Scientist: The target is riboflavin kinase from Pyrodictiaceae: MLQSTFHLLLVSGWAVLARLKITGQHVKGYGVGKYYVEHPYYNNVLQQLLNCKPYPGTFNIKTDIDWRELAIRCKPHIIPGVHSNDKVELGGVYVWHAWLEKTKVLLIRPLKSKHEPNVLELIACTRLEGHDKEYVVVEVECS

The starting minibinder is: MMTIKELLMKYLLKIEDADDINKEKLEELFKEFLEEAKELLKEAPSEEADRDLASLTSFFLDLIDSFQ

In silico complex, binder last:
Amino acid sequence: MLQSTFHLLLVSGWAVLARLKITGQHVKGYGVGKYYVEHPYYNNVLQQLLNCKPYPGTFNIKTDIDWRELAIRCKPHIIPGVHSNDKVELGGVYVWHAWLEKTKVLLIRPLKSKHEPNVLELIACTRLEGHDKEYVVVEVECS
Amino acid sequence: MMTIKELLMKYLLKIEDADDINKEKLEELFKEFLEEAKELLKEAPSEEADRDLASLTSFFLDLIDSFQ
């Protein structure tokens, strides 16, 4: 009996495949995510999550899902806000690990976003390229 | 009839729209969420609703803990 063959199937098959696929349309523009990437507080946390220096810009998508439904299905990391002297100095940010095809990305949604509920922003180690209104598939890592 | 998931979506919107959000306000919203969730479970009890309440409570608590 080859015990190792059965063990390899158990180890390799289960830990890697827990992803939620969402589809969206790329929307060209500045987006608000550049602010978060360039701000020292957010940048520090985003570097730790992404394991690189994030490119100072975002790839915006208008998705097939409300960000609240995404959060319910895949619990996000939460970058905490900062309060000082009874004031909100910095808002919090929901963050998911994800993939745009083969590129590792972070999917972000500020807690106080003014975007429509189905608009999410992608951050990556490099500039993400795409045509305006191009459909893309994002695979969100759920934990 | 509103589900537990729809109830949390309502509260995430309240948090997004609030002018002043801090830990105390979130704790107040969490108590309100739990009270409403208990009423929904009385009206439509199910094992799925119980599992949803447990997991979404965990999410709400993580959100509270993310504030100082």

Colleague: All structures and effects of sequence changes here are computed predictions, not measurements.

Scientist: Does p.Ser66Leu impair binding of this binder to the target?

Colleague: Yes, predicted binding is severely impaired. Ser66, on the binder's third helix, rests against the target's Ile78 and Pro80, whereas the leucine mutant has no reliable placement. The spot may be too tight for a larger side chain. The starting design remains the incumbent.

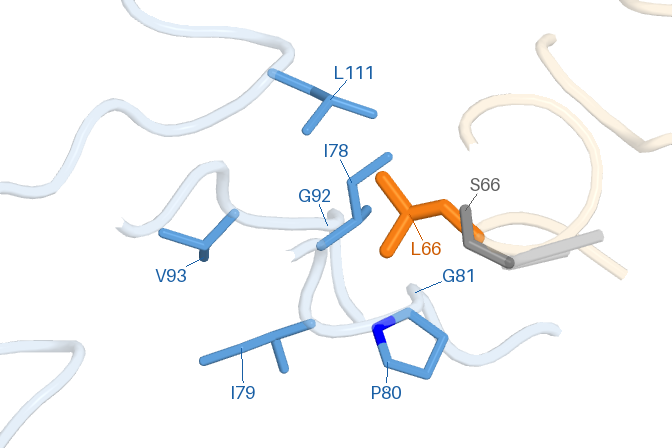
Binder p.Ser66Leu is overlaid on the earlier pose near target Ile78, Pro80 and Gly81, with the old side chain gray, the new one orange and target residues blue. Only one of the repeated predictions is pictured each time, with dashes for its possible hydrogen bonds; the text counts only contacts that most of the models share.

Scientist: Suppose someone swaps in p.Leu12Asp. Is that an upgrade for binding?

Colleague: No, it is a large predicted downgrade. Leu12, on the binder's first helix, lies against target Trp67 and Arg68. With aspartate, no convincing complex emerges. A short, charged group is probably a poor replacement for hydrocarbon beside tryptophan, even with an arginine nearby.

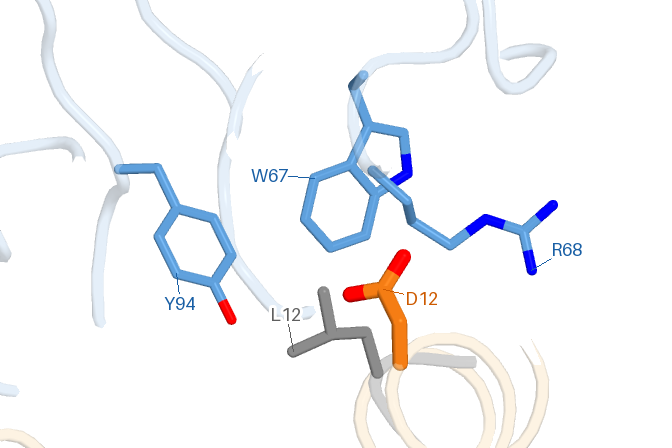
Binder p.Leu12Asp is overlaid on the earlier pose near target Trp67, Arg68 and Tyr94.

Scientist: Does p.Ile21Leu improve binding to the target?

Colleague: Yes, predicted binding improves, and this mutant becomes the incumbent. In a binder loop, isoleucine grazes target His83 and Val88, while leucine grazes Val88 and Lys112. Elsewhere, binder Glu16 gains a hydrogen bond to target Trp67, and binder Leu63 now meets target Leu111, so the benefit may be indirect.

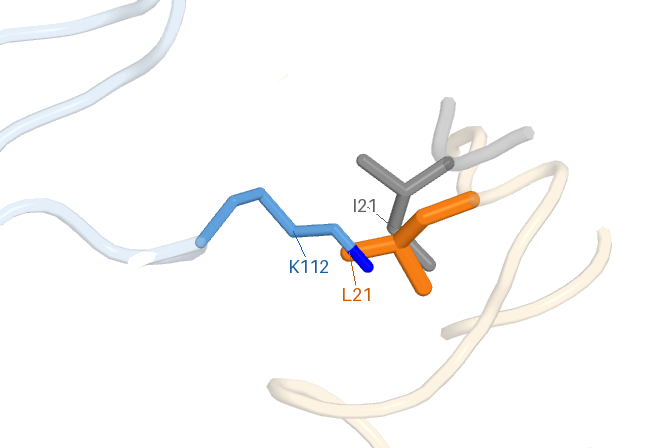
Binder p.Ile21Leu is shown beside target Lys112.

Scientist: How would you characterise the impact of p.Leu13Phe, p.Asp19Gly and p.Leu63Ala together on the bound state?

Colleague: The modelled bound state is greatly destabilised. In the incumbent, Leu13 contacts target Arg68, loop residue Asp19 has no steady partner, and Leu63 nestles among target Ile78, Tyr94 and Leu111. The mutant cannot be placed with confidence. Alanine could leave that hydrophobic patch unfilled, but the substitutions' effects cannot be separated.

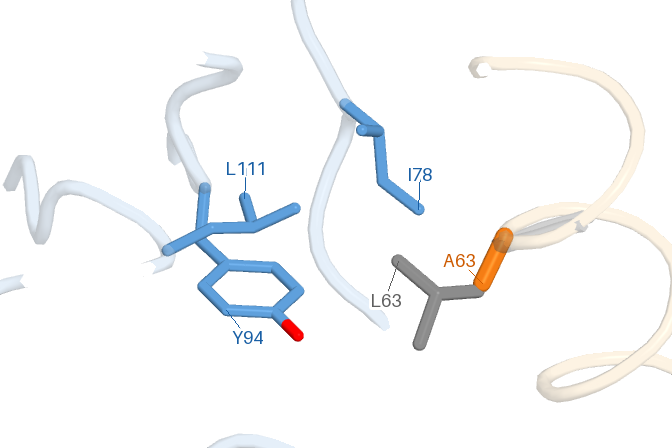
Binder p.Leu63Ala is overlaid on the earlier pose near target Ile78, Tyr94 and Leu111.

Scientist: Would you expect p.Leu13Gln to destabilise the complex?

Colleague: No, the complex is predicted to be stabilised, and Gln13 is carried forward. Leucine on the first helix leans on target Arg68, whereas glutamine only brushes it, and binder Glu16 loses its hydrogen bond to target Trp67. A polar amide may be a better neighbour for arginine, though these contacts don't explain the gain.

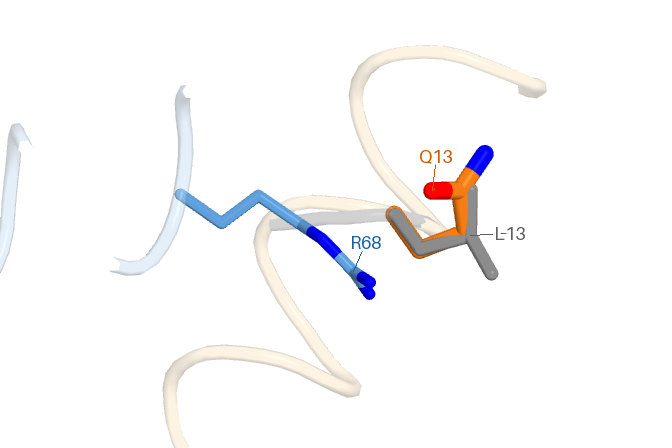
Binder p.Leu13Gln is shown beside target Arg68.

Scientist: How is the favourability of binding affected by combining p.Lys5Glu, p.Gln13Lys and p.Phe67Leu?

Colleague: It is predicted to fall steeply. The incumbent's Lys5 lies against target Ile72, its Gln13 skims target Arg68, and its Phe67 meets target His83 and Leu111. The mutant has no dependable bound arrangement. Reversing a charge, putting lysine near arginine or losing an aromatic ring could each contribute.

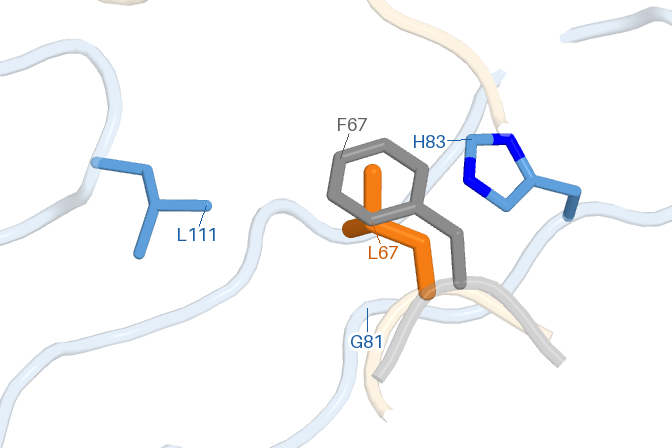
Binder p.Phe67Leu is overlaid on the earlier pose near target Gly81, His83 and Leu111.

Scientist: Does p.Met9Arg impair binding?

Colleague: Yes, computed binding is impaired. Met9, on the binder's first helix, contacts target Arg68 and Ile72, with a backbone hydrogen bond to Arg68. Arginine keeps the packing and adds salt bridges to target Asp66 and Glu69, but loses that hydrogen bond and brings its positive charge close to Arg68. Those costs apparently outweigh the new bridges.

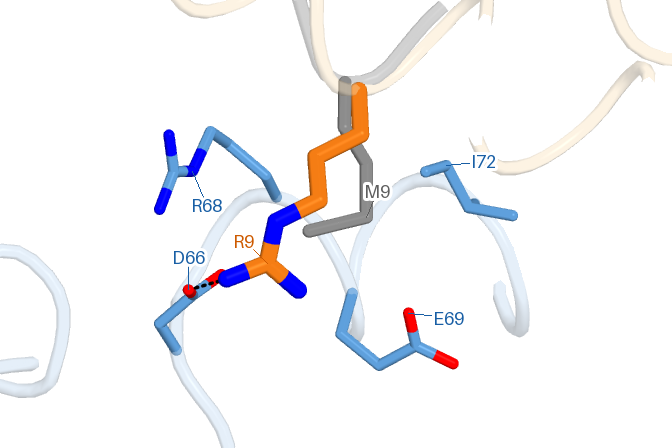
Binder p.Met9Arg is shown with target Asp66, Arg68, Glu69 and Ile72.

Scientist: Suppose someone swaps in p.Met9Ser. Is that an upgrade?

Colleague: No, the prediction is more of a wash, and the incumbent keeps Met9. Serine only grazes target Arg68 and Ile72 and lacks the backbone hydrogen bond, which suggests that methionine's contacts contribute little overall.

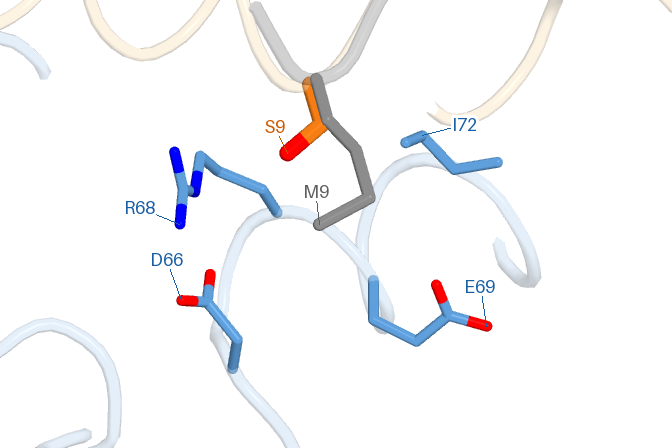
Binder p.Met9Ser is shown with target Asp66, Arg68, Glu69 and Ile72.

Scientist: Do p.Met9Ala, p.Leu53Ala and p.Phe67Met together improve binding?

Colleague: No, they make predicted binding far worse. In the incumbent, Met9 touches target Arg68 and Ile72, Phe67 touches target His83 and Leu111, and Leu53 on the third helix has no lasting target contact. No credible docking remains. Since serine is tolerated at position 9, I suspect the lost ring or an effect of Ala53 on the binder's fold, but neither is isolated.

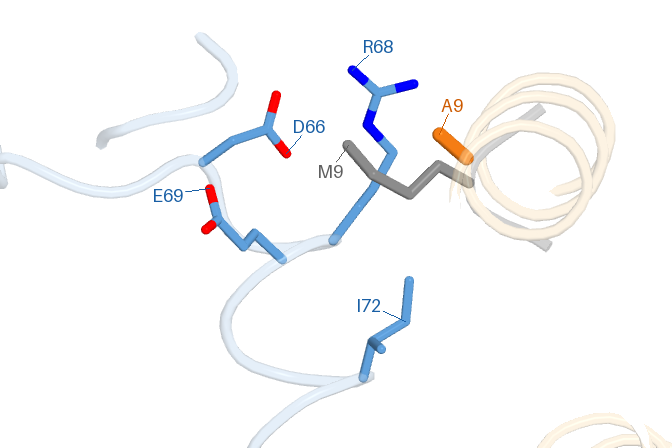
Binder p.Met9Ala is overlaid on the earlier pose near target Arg68 and Ile72.

Scientist: How would you characterise the impact of p.Leu12Ile on the bound state?

Colleague: It is strongly destabilised in the prediction. Leucine's packing against target Trp67 and Arg68 gives way to an uncertain placement. Isoleucine is just as greasy, but branches closer to the backbone. Taken with the aspartate mutant, this suggests the site needs leucine's shape as well as its hydrophobicity.

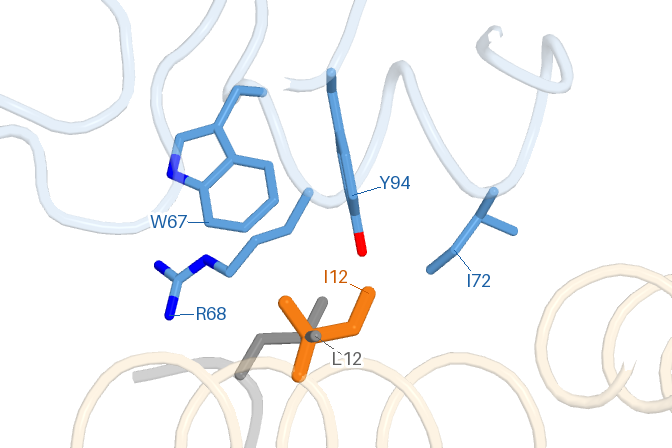
Binder p.Leu12Ile is shown with target Trp67, Arg68, Ile72 and Tyr94.

Scientist: Would you expect p.Met9Gln, p.Glu16Tyr and p.Asp19Gln together to destabilise the complex?

Colleague: Yes, severe destabilisation is expected. Besides Met9's contacts, the incumbent has Asp19 brushing target Lys112. Its Glu16, on the first helix, rests on target Trp67, forms a salt bridge with Arg109 and makes a backbone hydrogen bond to Lys112. The mutant's position is unresolved. Losing the salt bridge is a plausible cause, though the other substitutions may matter too.

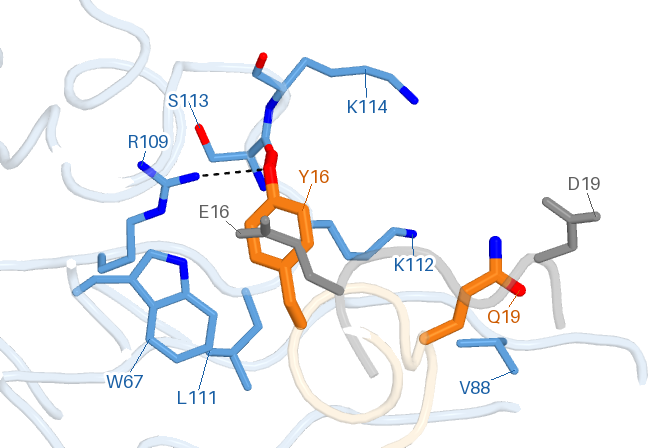
Binder p.Glu16Tyr and p.Asp19Gln are shown with target Trp67, Arg109 and Lys112.

Scientist: How is the thermodynamic favourability of binding affected by p.Leu63Tyr?

Colleague: Computed favourability drops sharply. Leucine on the third helix fits among target Ile78, Tyr94 and Leu111, while tyrosine yields no trustworthy complex. Its long, rigid ring and polar tip probably cannot be accommodated there.

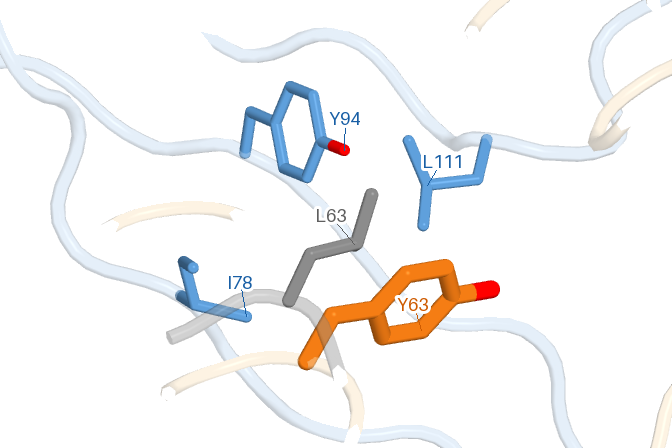
Binder p.Leu63Tyr is shown with target Ile78, Tyr94 and Leu111.

Scientist: Does p.Met9Trp impair binding?

Colleague: Yes, modelled binding suffers badly. Flexible methionine lies along target Arg68 and Ile72, but with tryptophan the binder has no clear seat. Small serine is tolerated and arginine is worse, so excess bulk is a likely problem here, especially when rigid.

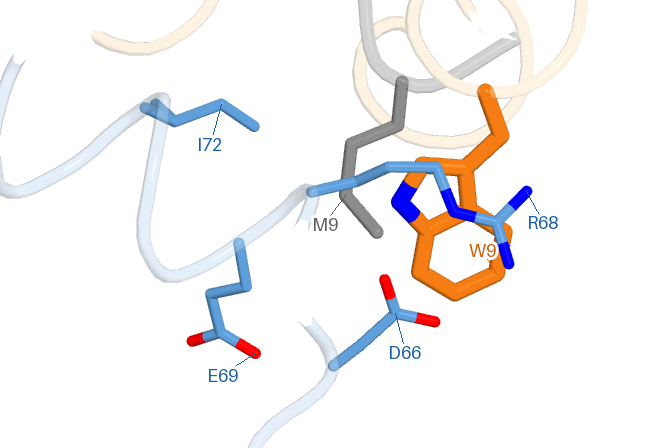
Binder p.Met9Trp is shown with target Asp66, Arg68, Glu69 and Ile72.

Scientist: Suppose someone swaps in p.Lys5Phe. Is that an upgrade?

Colleague: No, it is a major downgrade in predicted binding. Lys5, early in the binder's first helix, contacts target Ile72, and the mutant cannot be reliably positioned. A ring might seem a good partner for isoleucine, but lysine offers a flexible hydrocarbon stem with a charged tip, and this spot may need that combination.

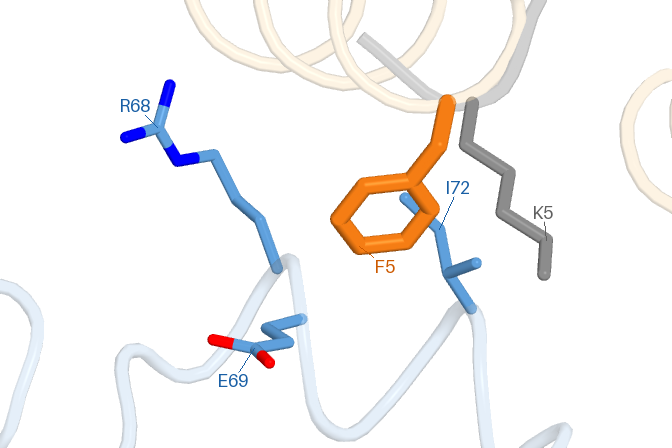
Binder p.Lys5Phe is overlaid on the earlier pose near target Arg68, Glu69 and Ile72.

Scientist: Do p.Met9Leu, p.Lys38Glu and p.Phe67Tyr together improve binding?

Colleague: No, predicted binding is much worse. The incumbent's Met9 meets target Arg68 and Ile72, its Lys38 on the second helix has no consistent target partner, and its Phe67 meets target His83 and Leu111. The mutant has no well-defined bound state. An added hydroxyl at position 67 might fit poorly, but that substitution cannot be blamed alone.

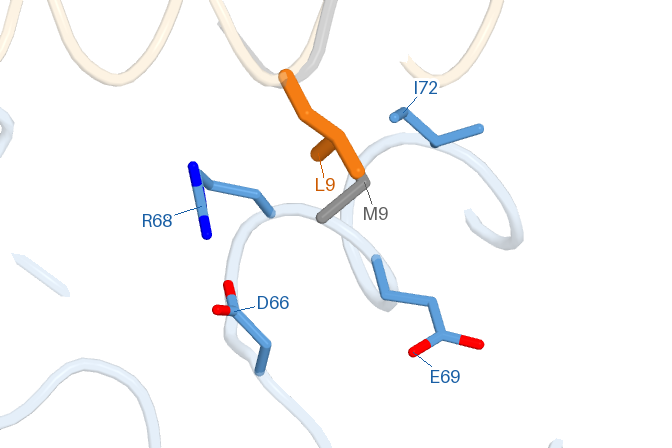
Binder p.Met9Leu is overlaid on the earlier pose near target Arg68 and Ile72.

Scientist: How would you characterise the impact of p.Glu16Trp on the bound state?

Colleague: The computed bound state is heavily destabilised. Glutamate engages target Trp67, Arg109 and Lys112, whereas tryptophan leaves the docking in doubt. Like tyrosine in the earlier combination, it is bulky and cannot form the salt bridge to Arg109, which points to a preference for an acidic side chain.

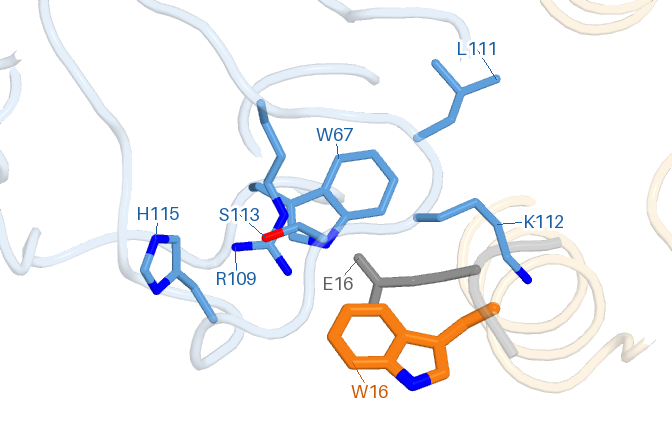
Binder p.Glu16Trp is overlaid on the earlier pose near target Trp67, Arg109 and Lys112.

Scientist: Would you expect p.Leu8Phe to destabilise the complex?

Colleague: No, the modelled complex is stabilised, making this mutant the incumbent. Both side chains reach from the first helix to target Ile72. The broader ring may cover that hydrophobic residue better, although the unchanged partner leaves the reason uncertain.

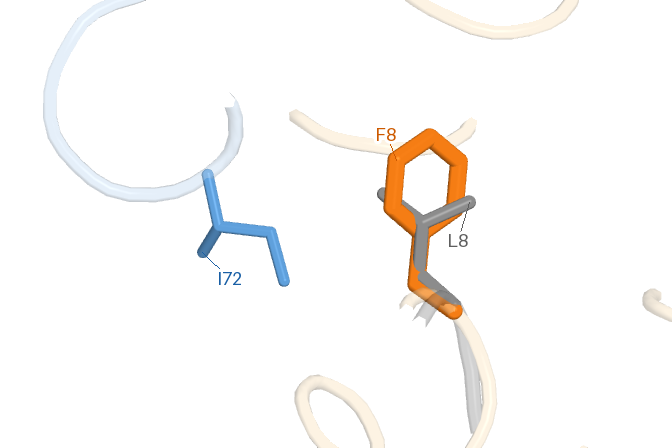
Binder p.Leu8Phe is shown beside target Ile72.

Scientist: How is the favourability of binding affected by p.Lys5Gly?

Colleague: It goes far down in the prediction. Glycine has no side chain to replace lysine's contact with target Ile72, and no secure placement appears. It may also loosen the helix. Since phenylalanine fares badly too, lysine probably supplies more than bulk.

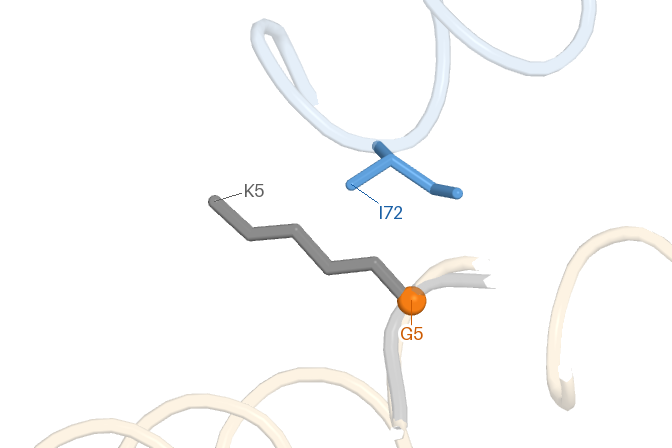
Binder p.Lys5Gly is overlaid on the earlier pose near target Ile72.

Scientist: Do p.Met9Ser, p.Leu26Ala and p.Leu63Ile together impair binding?

Colleague: No, they improve predicted binding, and all are kept. Binder Ser9 trades methionine's packing and backbone hydrogen bond for a light touch on target Arg68 and Ile72. Position 26, on the second helix, has no steady target contact before or after. Binder Ile63 retains target Ile78 and Tyr94 but gives up Leu111, while binder Ser66 gains a backbone-to-backbone hydrogen bond with target Gly81. The third helix may settle more favourably, but no single substitution can take the credit.

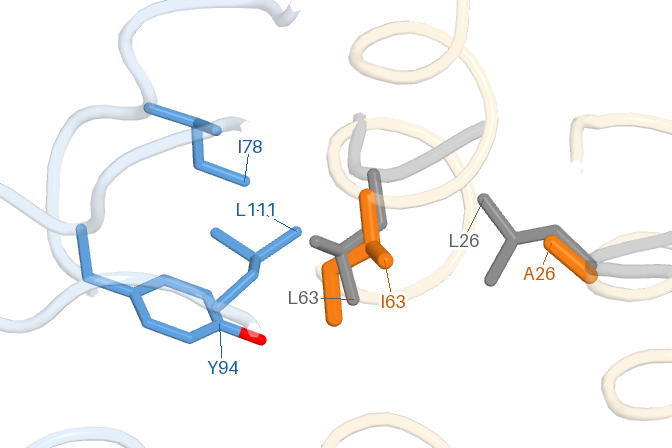
Binder p.Leu63Ile and p.Leu26Ala are shown with target Ile78, Tyr94 and Leu111.

Scientist: Which design ranks best overall?

Colleague: That last mutant, which carries p.Leu8Phe, p.Met9Ser, p.Leu13Gln, p.Ile21Leu, p.Leu26Ala and p.Leu63Ile. Its interface is confidently modelled, and its predicted binding is far better than the starting design's.

Its sequence is: MMTIKELFSKYLQKIEDADDLNKEKAEELFKEFLEEAKELLKEAPSEEADRDLASLTSFFLDIIDSFQ

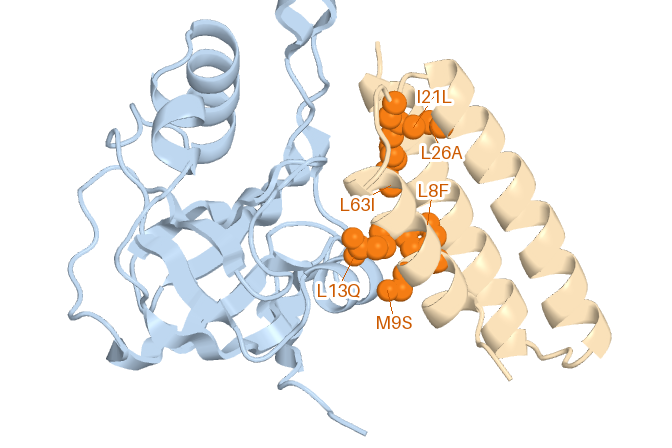
The whole final complex shows the target in pale blue and the binder in pale orange, with side chains that differ from the start as orange spheres.

Scientist: What does this target want from a binder?

Colleague: On the binder's first helix, the predictions favor Lys5 and Phe8 against target Ile72, and leucine specifically at position 12 against target Trp67, Arg68 and Ile72. They favor polar Gln13, which hydrogen bonds to target Arg68 in the final design, and acidic Glu16 opposite target Arg109. Binder Ile15, Glu16 and Ala18 also hold target Lys112 through backbone hydrogen bonds, and leucine is preferred to isoleucine at loop position 21.

On the third helix, they favor a medium aliphatic residue at 63 against target Ile78 and Tyr94, and small Ser66 beside target Pro80 and Gly81. Binder Phe67, against target Leu111, seems worth keeping, though it only changes alongside other substitutions. Binder Leu56 contacts target Ile72, Phe59 lies against target Ala71, Lys75, Pro76 and Tyr94, and Asp62 pairs with target Lys75, but no mutant tests these positions.

The predictions argue against leucine at binder position 66, large rings at 5, 9, 16 or 63, glycine at 5, arginine at 9, and aspartate or isoleucine at 12.